A lysine juts from a helix of the target, where the starting antibody meets it with both backbone hydrogen bonds and a salt bridge. The target is Rpo11, a subunit of archaeal DNA-directed RNA polymerase. Nothing here rests on a binding measurement: every structure and outcome is computed.

Target sequence: MELNIIKEEKDMLQVELVGETHTLANILKEELYEDPKVKGAAYVKEDSLTSNPRIVIRTSGKKPMTALKDAAKRIQKQTDDFVSKFERAN

Starting antibody Fv: VH: EVQLVESGGGLVQPGGSLRLSCAASGFSISVSAIHWVRQAPGKGLEWVASINGLLDKISYADSVKGRFTISADTSKNTAYLQMNSLRAEDTAVYYCARLRIPLFFPGSGFSFDYWGQGTLVTVSS VL: DIQMTQSPSSLSASVGDRVTITCRASQSISNYLAWYQQKPGSAPSLLIYSASSLQSGVPSRFSGSRSGTDFTLTISSLQPEDFATYYCQQGNRYYPATFGQGTKVEIK

Folding the sequences together gives this model.
């Protein structure tokens, strides 16, 4: 899954998640809401049957790009912790 | 539409320096990962270095640590490989490649979905 | 580091043949294996990711499989454009990416 920047403004960022997984889009959206400076993270409606998921990120007191990267880093750490525990148990 | 174009290769003496460029189009390097992979003449592929813009992470192969520096200029959508203290064994075609997924997930691994055409670096006296 | 041992180093085949190339990892890499095709004078191109997933635009005659630390690339019916060198690559996040030595597929 790749992240494609559709639009970037001072307090708003729209990204497209290429690779056609709504599961990963939901994980990213939920993690963004853990940041108190994220004021909104929502799907953008598309008129295509097969369009990639898009998320609009709105922030206050932090750049939306920074909020996106901070969320990605938290997701990666959680994934690393999970993989470490799974490998020890296996 | 995704393209990677390397430049900056050439002939250099041992101990010399060279800077390679990887101009990206059709995607943003600020949320992607760019890797350098090299191929010595008649040989296989060797991973060299990476810059992950999404995670703000940089990594190097042991063979180039301390001599090579990877960087990016997001305003130009371009990654760079600064190569110092060059040796004969650094002679290779240098490719830049995009990591298919800049995050690691269980069931998914690192693979490179787009490659540039490469730039030749020759280190010879 | 994880060593990738690829075999054979070369093979000769005719158009229409079924071709099988194998790659063995020195330790478990789960399904984190990719296959690439490289033609002379060109960059590698991705064929298979995650051991068995076909990259977009790659013909369905290419397939990948895994048995433990052994991985197989199969070309079900070799075409003239398939004469190339093939590389496997392990892609575990916790290790430097490493490639097999390559398999050159030549026309007989």
């Amino acid at each position: 899954m790749e992240l494609n920047i559709i639009k970037e403004e001072k307090d708003m960022l729209q990204v497209e998640l290429v690779g056609e997984t709504h599961t990963l889009a939901n994980i990213l959206k939920e993690e963004l809401y853990e940041d108190p400076k994220v004021k909104g993270a929502a799907y953008v409606k598309e008129d295509s049957l097969t369009s990639n998921p898009r998320i609009v990120i709105r922030t206050s007191g932090k750049k939306p790009m920074t909020a996106l990267k901070d969320a990605a880093k938290r997701i990666q750490k959680q994934t690393d912790d999970f993989v470490s525990k799974f490998e020890r148990a296996n | 539409e995704v393209q990677l174009v390397e430049s900056g290769g050439g002939l250099v003496q041992p101990g010399g320096s060279l800077r390679l460029s990887c101009a990206a189009s059709g995607f943003s390097i600020s949320v992607s990962a760019i890797h350098w992979v090299r191929q010595a003449p008649g040989k296989g592929l060797e991973w060299v270095a990476s810059i992950n813009g999404l995670l703000d992470k940089i990594s190097y192969a042991d063979s180039v640590k301390g001599r090579f520096t990877i960087s990016a200029d997001t305003s130009k959508n371009t990654a760079y490989l600064q190569m110092n203290s060059l040796r004969a064994e650094d002679t290779a075609v240098y490719y830049c490649a995009r990591l298919r997924i800049p995050l690691f997930f269980p069931g998914s691994g690192f693979s490179f979905d787009y490659w540039g055409q490469g730039t030749l670096v020759t280190v010879s006296s | 580091d994880i060593q990738m041992t690829q075999s054979p180093s070369s093979l000769s085949a005719s158009v229409g043949d079924r071709v099988t190339i194998t790659c063995r990892a020195s330790q478990s890499i789960s399904n984190y294996l990719a296959w690439y095709q490289q033609k002379p004078g060109s960059a590698p191109s991705l064929l298979i990711y995650s051991a068995s997933s076909l990259q977009s635009g790659v013909p369905s005659r290419f397939s990948g499989s895994r048995s433990g630390t052994d991985f197989t690339l199969t070309i079900s019916s070799l075409q003239p454009e398939d004469f190339a060198t093939y590389y496997c690559q392990q892609g575990n996040r916790y290790y430097p990416a490493t490639f097999g030595q390559g398999t050159k597929v030549e026309i007989k």

Antibody residues are marked HC (heavy chain) or LC (light chain) and numbered sequentially along each chain; unmarked residues belong to the target. The lysine is Lys69, on a helical face that continues through Ala72, Lys73, Gln76 and Asp80. Beside it lie the N-terminal Met1 and the strand residues Glu2, Leu3, Ile5 and Glu8.

## Round 1: HC L55F/D56G/I101G

In CDR-H2, HC Leu55 rests against Ala72, Lys73 and Gln76, while HC Asp56 forms salt bridges with Lys69 and Lys73. HC Ile101, in CDR-H3, touches Met1.

With these replaced, the variant scores far below the starting design, and the model cannot place it reliably. The glycines remove side chains and loosen the loops while phenylalanine adds bulk, so any of the mutations could be responsible.

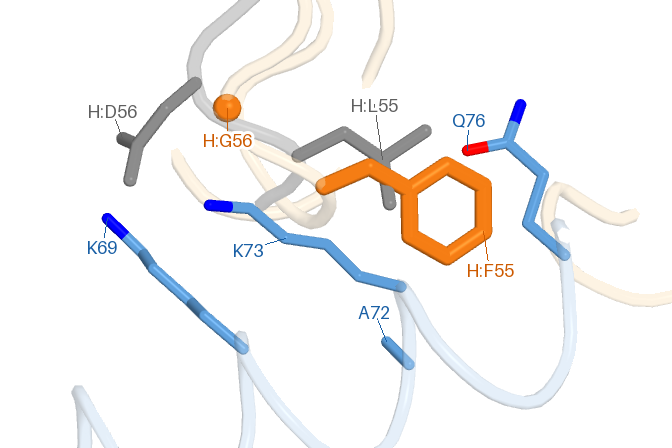
HC L55F/D56G near Lys69, Ala72, Lys73 and Gln76, with old side chains gray, new ones orange and target residues blue. Only one of the repeated predictions is pictured each time, with dashes for its possible hydrogen bonds; the text counts only contacts that most of the models share.

## Round 2: HC I101T/F104L

Both mutations fall in CDR-H3, where HC Ile101 lies against Met1 and HC Phe104 hydrogen-bonds to Gln76 through its backbone.

The pair is predicted to strengthen binding and becomes the best design so far. HC Thr101 still touches Met1, and HC Leu104 keeps the backbone bond. Smaller side chains may let the loop settle more comfortably, but the contacts themselves do not explain the gain.

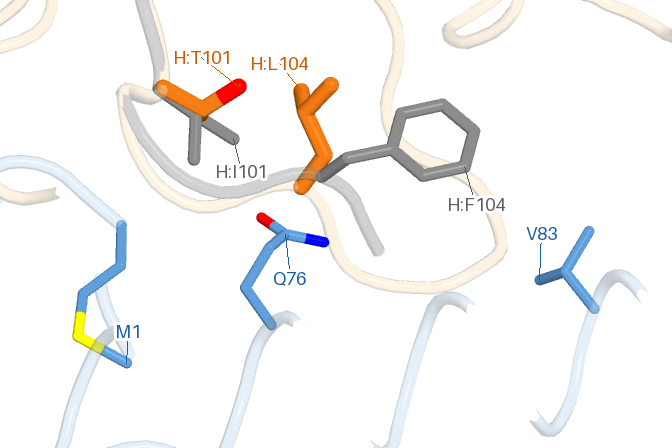
HC I101T/F104L with Met1, Gln76 and Val83.

## Round 3: HC G53I/L103N and LC R93H

The backbone of HC Gly53 bonds to Lys69, HC Leu103 nestles against Met1, Ala72 and Gln76, and LC Arg93 forms a salt bridge with Asp80.

By the model, this variant is much less likely to bind, and no dependable pose emerges. Each mutation carries a plausible cost: isoleucine restricts a glycine backbone, asparagine gives up hydrophobic packing, and mostly neutral histidine is a poor partner for aspartate.

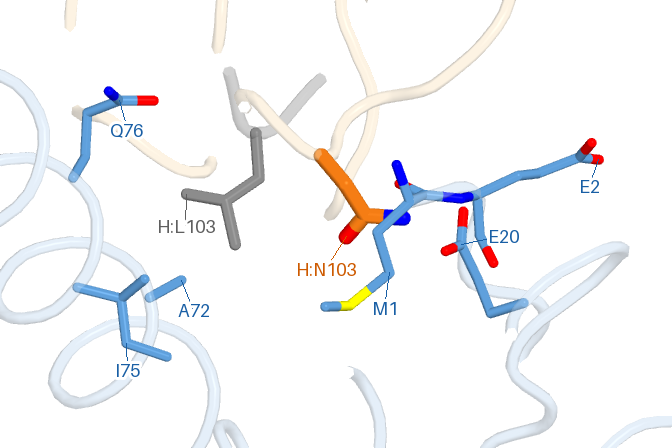
HC L103N overlaid on the earlier design's pose, near Met1, Ala72, Ile75 and Gln76.

## Round 4: HC S30E/D56E

HC Ser30, in CDR-H1, makes a backbone hydrogen bond to Lys69. HC Asp56 pairs with both Lys69 and Lys73.

The double glutamate variant is expected to be a stronger binder, and both mutations are carried forward. HC Glu30 lies along Met65 and Lys69 and forms a salt bridge with the lysine, although it also approaches the like-charged Glu8. HC Glu56 keeps its salt bridges and now packs against Lys69 as well as Lys73. Longer reach may help at either position.

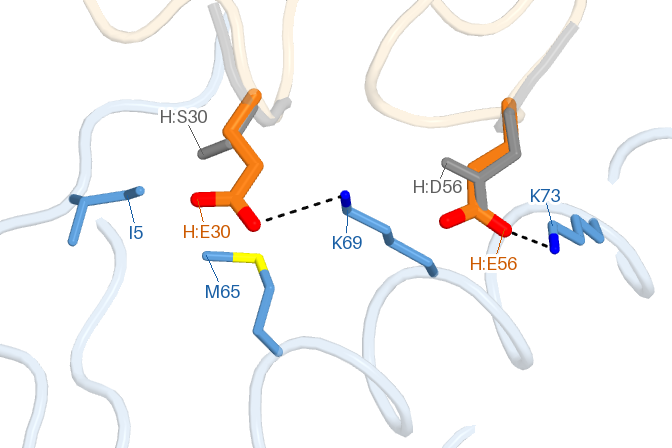
HC S30E/D56E with Ile5, Met65, Lys69 and Lys73.

## Round 5: HC E30L

Leucine replaces HC Glu30, which touches Met65, pairs with Lys69 and sits close to Glu8.

This mutation is predicted to impair binding severely, leaving the pose uncertain. Leucine removes any repulsion from Glu8, but it also gives up the salt bridge. A position flanked by charges probably needs a polar side chain, even with a methionine nearby.

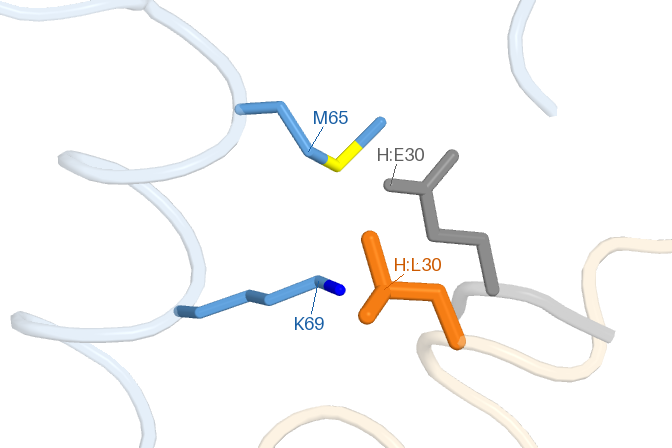
HC E30L superimposed on the earlier design's pose, beside Met65 and Lys69.

## Round 6: HC P102N/F105Y

In CDR-H3, HC Pro102 only grazes Met1, whereas HC Phe105 sits in a hydrophobic patch formed by Met1, Leu24 and Ile75.

The variant scores far below the best design so far and has no reliable placement. Burying a tyrosine hydroxyl among nonpolar side chains could be costly, and so could losing the proline's hold on the loop's shape.

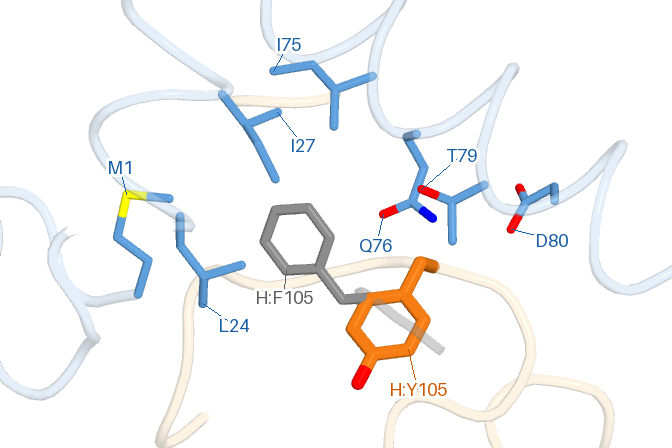
HC F105Y laid onto the earlier design's pose, among Met1, Leu24, Ile27 and Ile75.

## Round 7: HC L55F

This mutation from round 1 now comes alone, replacing the leucine that lies over Ala72, Lys73 and Gln76.

A much weaker binder is expected, again without a settled pose. Both side chains are hydrophobic, so shape is the likely issue: leucine may fit the shallow space above Ala72 where a rigid ring cannot. This mutation could have sufficed for the loss in round 1.

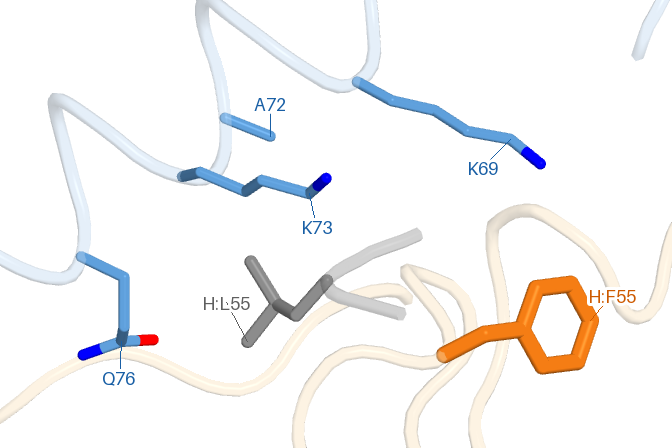
HC L55F placed on the earlier design's pose, with Lys69, Ala72, Lys73 and Gln76.

## Round 8: HC L55H/F105E

Histidine takes the place of HC Leu55 on the helical face, and glutamate replaces HC Phe105 against Met1, Leu24 and Ile75.

Together they are predicted to weaken binding sharply, and the model finds no convincing arrangement. Histidine puts another ring at HC position 55, while glutamate brings a charge into a nonpolar patch. Either could account for the loss.

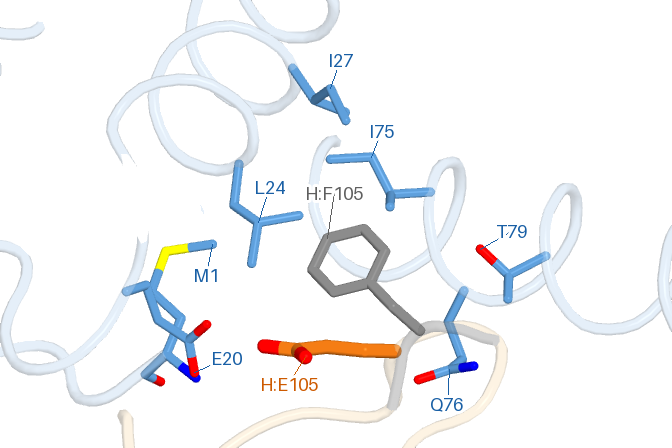
HC F105E overlaid on the earlier design's pose, near Met1, Leu24, Ile27 and Ile75.

## Round 9: HC T101N/P102T

HC Thr101 and HC Pro102 are neighbours that, in the current model, only brush Met1.

Predicted binding is essentially unchanged, so the best design so far stays. HC Asn101 gains a hydrogen bond to the backbone of Met1, and HC Thr102 lightly touches Met1 and Gln76, but HC Leu103 loses its packing against Ile75. Gain and loss may cancel. The proline appears dispensable here, which makes the tyrosine the likelier cause in round 6.

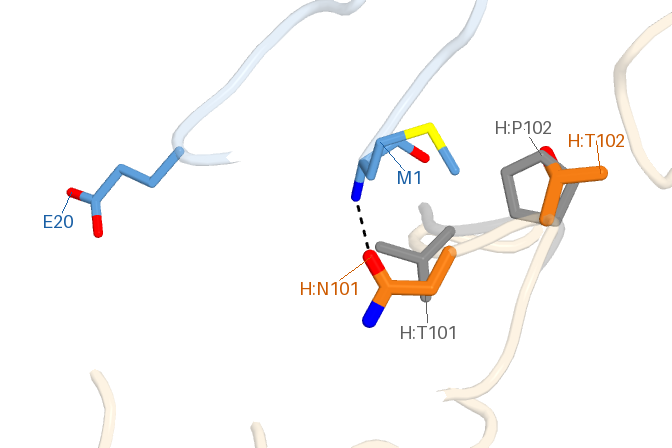
HC T101N/P102T with Met1 and Glu20.

## Round 10: HC E30R/F105L and LC Y94N

HC Glu30 touches Met65 and pairs with Lys69, close to Glu8. HC Phe105 contacts Met1, Leu24 and Ile75, and LC Tyr94, in CDR-L3, now leans on Val83.

This combination is more likely to bind, by the model, and becomes the best design so far. HC Arg30 forms a salt bridge with Glu8 and bonds to Lys69 through its backbone. HC Leu105 retains the contact with Leu24, while LC Asn94 makes no lasting contact. Turning repulsion from Glu8 into attraction is a plausible explanation, though the mutations' shares cannot be separated.

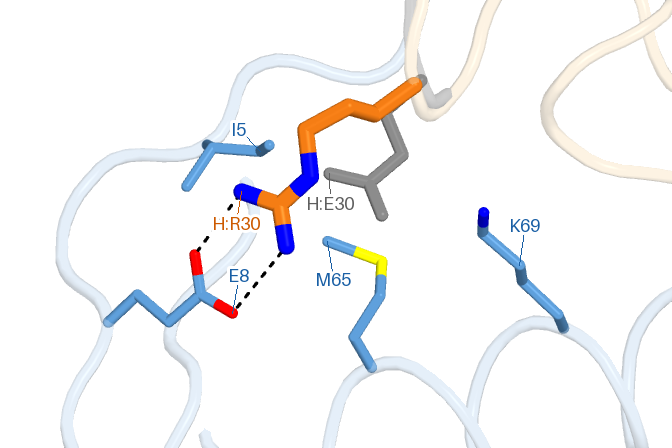
HC E30R with Ile5, Glu8, Met65 and Lys69.

## Round 11: HC G53L/T101I and LC S30Y

HC Gly53 offers its backbone to Lys69, HC Thr101 rests on Met1, and LC Ser30, in CDR-L1, just reaches Glu87.

The variant scores far below the best design so far. HC Leu53 and HC Ile101 preserve the old contacts, LC Tyr30 packs against Glu87, and HC Ser28 and HC Arg30 pick up contact with Ile5. However, HC Arg30 loses its backbone bond to Lys69. The added bulk may shift the loops, showing that extra contacts need not mean a better fit.

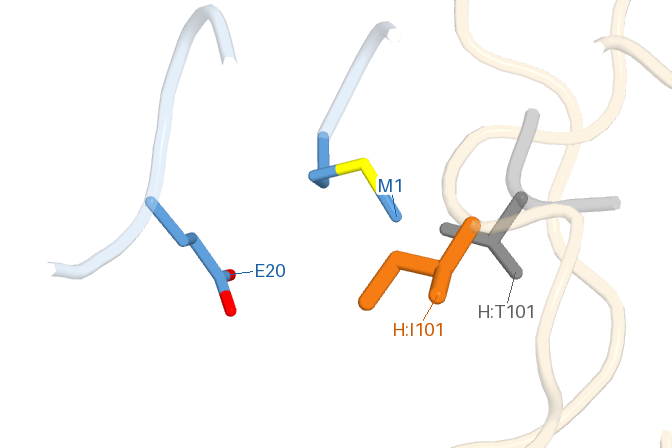
HC T101I with Met1 and Glu20.

## Round 12: HC T101I

Here the only change is at HC Thr101, next to Met1, which returns to the starting isoleucine.

The reversion is predicted to weaken binding, though less than the full set in round 11. Isoleucine touches Met1 just as threonine does, so the contacts offer no explanation. A small polar residue may better suit the exposed N-terminus, consistent with the tolerance of asparagine in round 9.

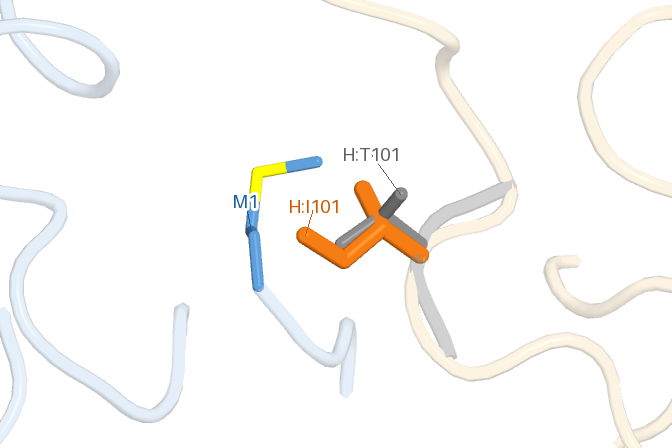
HC T101I beside Met1.

## Round 13: HC L104F

HC Leu104, whose backbone bonds to Gln76, returns to the starting phenylalanine.

The result is expected to be a far weaker binder. HC Phe104 keeps the bond and adds packing against Gln76, but LC Arg93 no longer packs on Asp80. The ring may disturb the way CDR-H3 and CDR-L3 sit together on the helix. In this background, each mutation from round 2 is therefore favored individually.

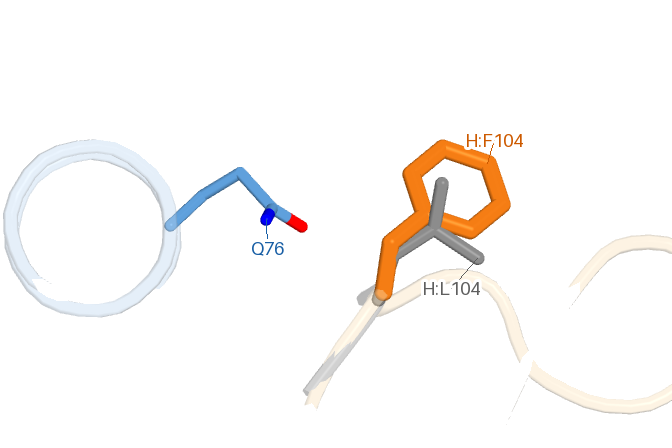
HC L104F beside Gln76.

## Round 14: HC F27Y/L54R/L104K

HC Phe27 makes only glancing contact with Glu2. HC Leu54 lies between Leu3 and Ala72, and HC Leu104 bonds to Gln76 through its backbone.

The model rates this variant much less likely to bind and gives no trustworthy pose. Arginine at HC position 54 is a natural suspect, since it puts positive charge on a nonpolar spot near Lys69 and Lys73. The other mutations may also contribute.

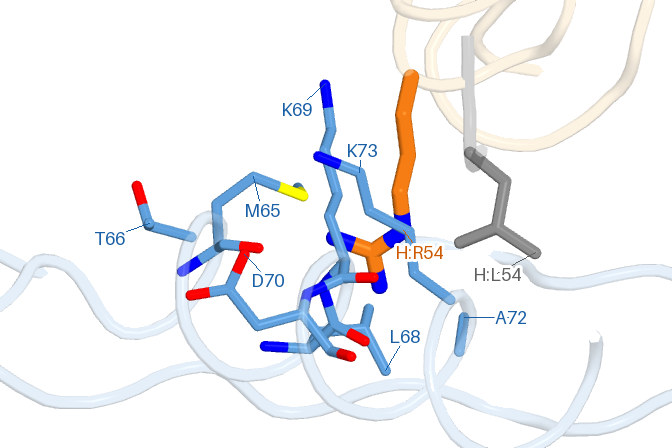
HC L54R superimposed on the earlier design's pose, near Leu68, Lys69, Ala72 and Lys73.

## Round 15: HC V31F and LC Y32M

HC Val31 tucks against Leu3, Ile5 and Met65, where strand meets helix. LC Tyr32 skims Val83 and Glu87.

These mutations are predicted to impair binding greatly. HC Phe31 keeps valine's contacts and reaches Leu68, and HC Phe27 now packs against Glu2. Yet HC Arg30 loses its backbone bond to Lys69, as in round 11, and LC Met32 has no stable contact. The larger ring may push CDR-H1 out of position, although the light-chain change could matter too.

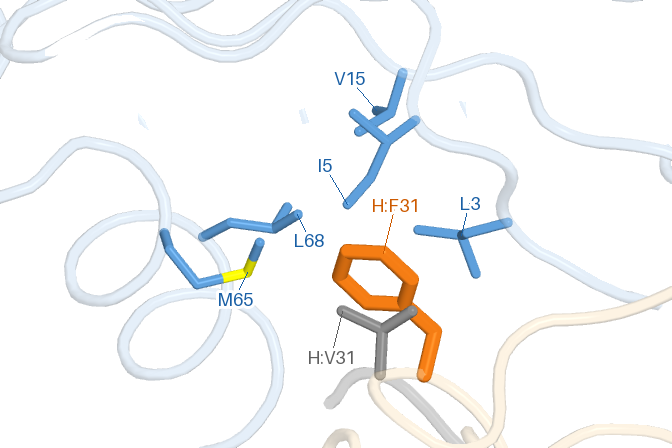
HC V31F among Leu3, Ile5, Val15, Met65 and Leu68.

## Round 16: LC N94F

Phenylalanine replaces LC Asn94, which has no persistent contact with the target.

This mutation is predicted to improve binding and is kept. LC Phe94 lies against Asp80 and Ser84. Nearby, Thr79 gains hydrogen bonds from the backbone of HC Leu104 and from LC Arg93. The ring probably covers helical surface that asparagine leaves bare and steadies both loops.

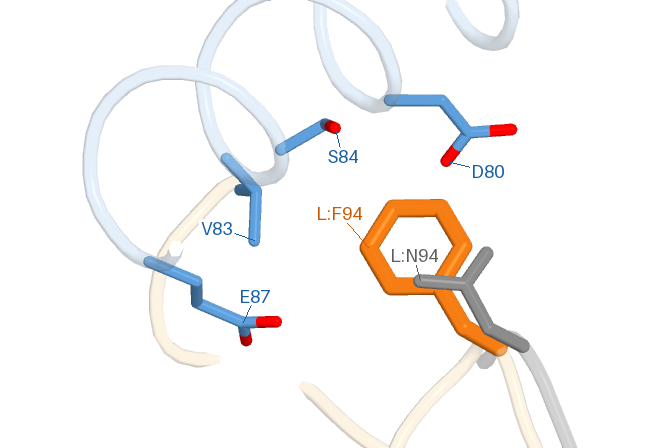
LC N94F with Asp80, Val83, Ser84 and Glu87.

## What the target wants

The best design overall comes from round 16 and scores far above the start. It carries HC S30R/D56E/I101T/F104L/F105L and LC Y94F, and its interface is modelled with confidence.

Final antibody Fv: VH: EVQLVESGGGLVQPGGSLRLSCAASGFSIRVSAIHWVRQAPGKGLEWVASINGLLEKISYADSVKGRFTISADTSKNTAYLQMNSLRAEDTAVYYCARLRTPLLLPGSGFSFDYWGQGTLVTVSS VL: DIQMTQSPSSLSASVGDRVTITCRASQSISNYLAWYQQKPGSAPSLLIYSASSLQSGVPSRFSGSRSGTDFTLTISSLQPEDFATYYCQQGNRFYPATFGQGTKVEIK

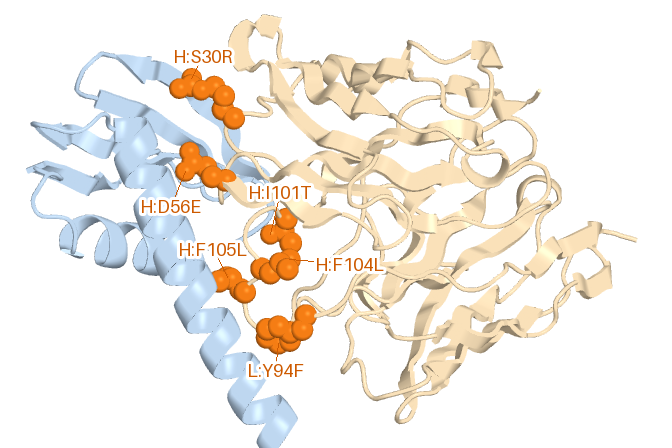
The final complex, with the target pale blue, the antibody pale orange and side chains that differ from the start as orange spheres.

The predictions favor designs with matched charges: HC Glu56 against Lys69 and Lys73, HC Arg30 against Glu8, HC Arg98 against Glu2, and LC Arg93 against Asp80. Backbone bonds run from HC Arg30 and HC Gly53 to Lys69, and from HC Leu104 to Gln76 and Thr79. Several of these positions are never varied alone, so their importance is inferred.

Between the charges, the model favors modest aliphatic side chains. HC Val31 and HC Leu54 cover the junction of strand and helix, HC Leu55 and HC Leu103 lie on the helical face, HC Leu105 meets Leu24, and HC Pro106 rests on Thr79, Phe82 and Val83. A small polar residue suits HC position 101, while an aromatic ring suits LC position 94.

The clearest things to avoid, by these predictions, are phenylalanine at HC positions 55 and 104, leucine at HC position 30 and isoleucine at HC position 101. Combined mutations also suggest caution with extra bulk at HC positions 31 and 53, and with polar or charged groups at HC positions 54, 103 and 105.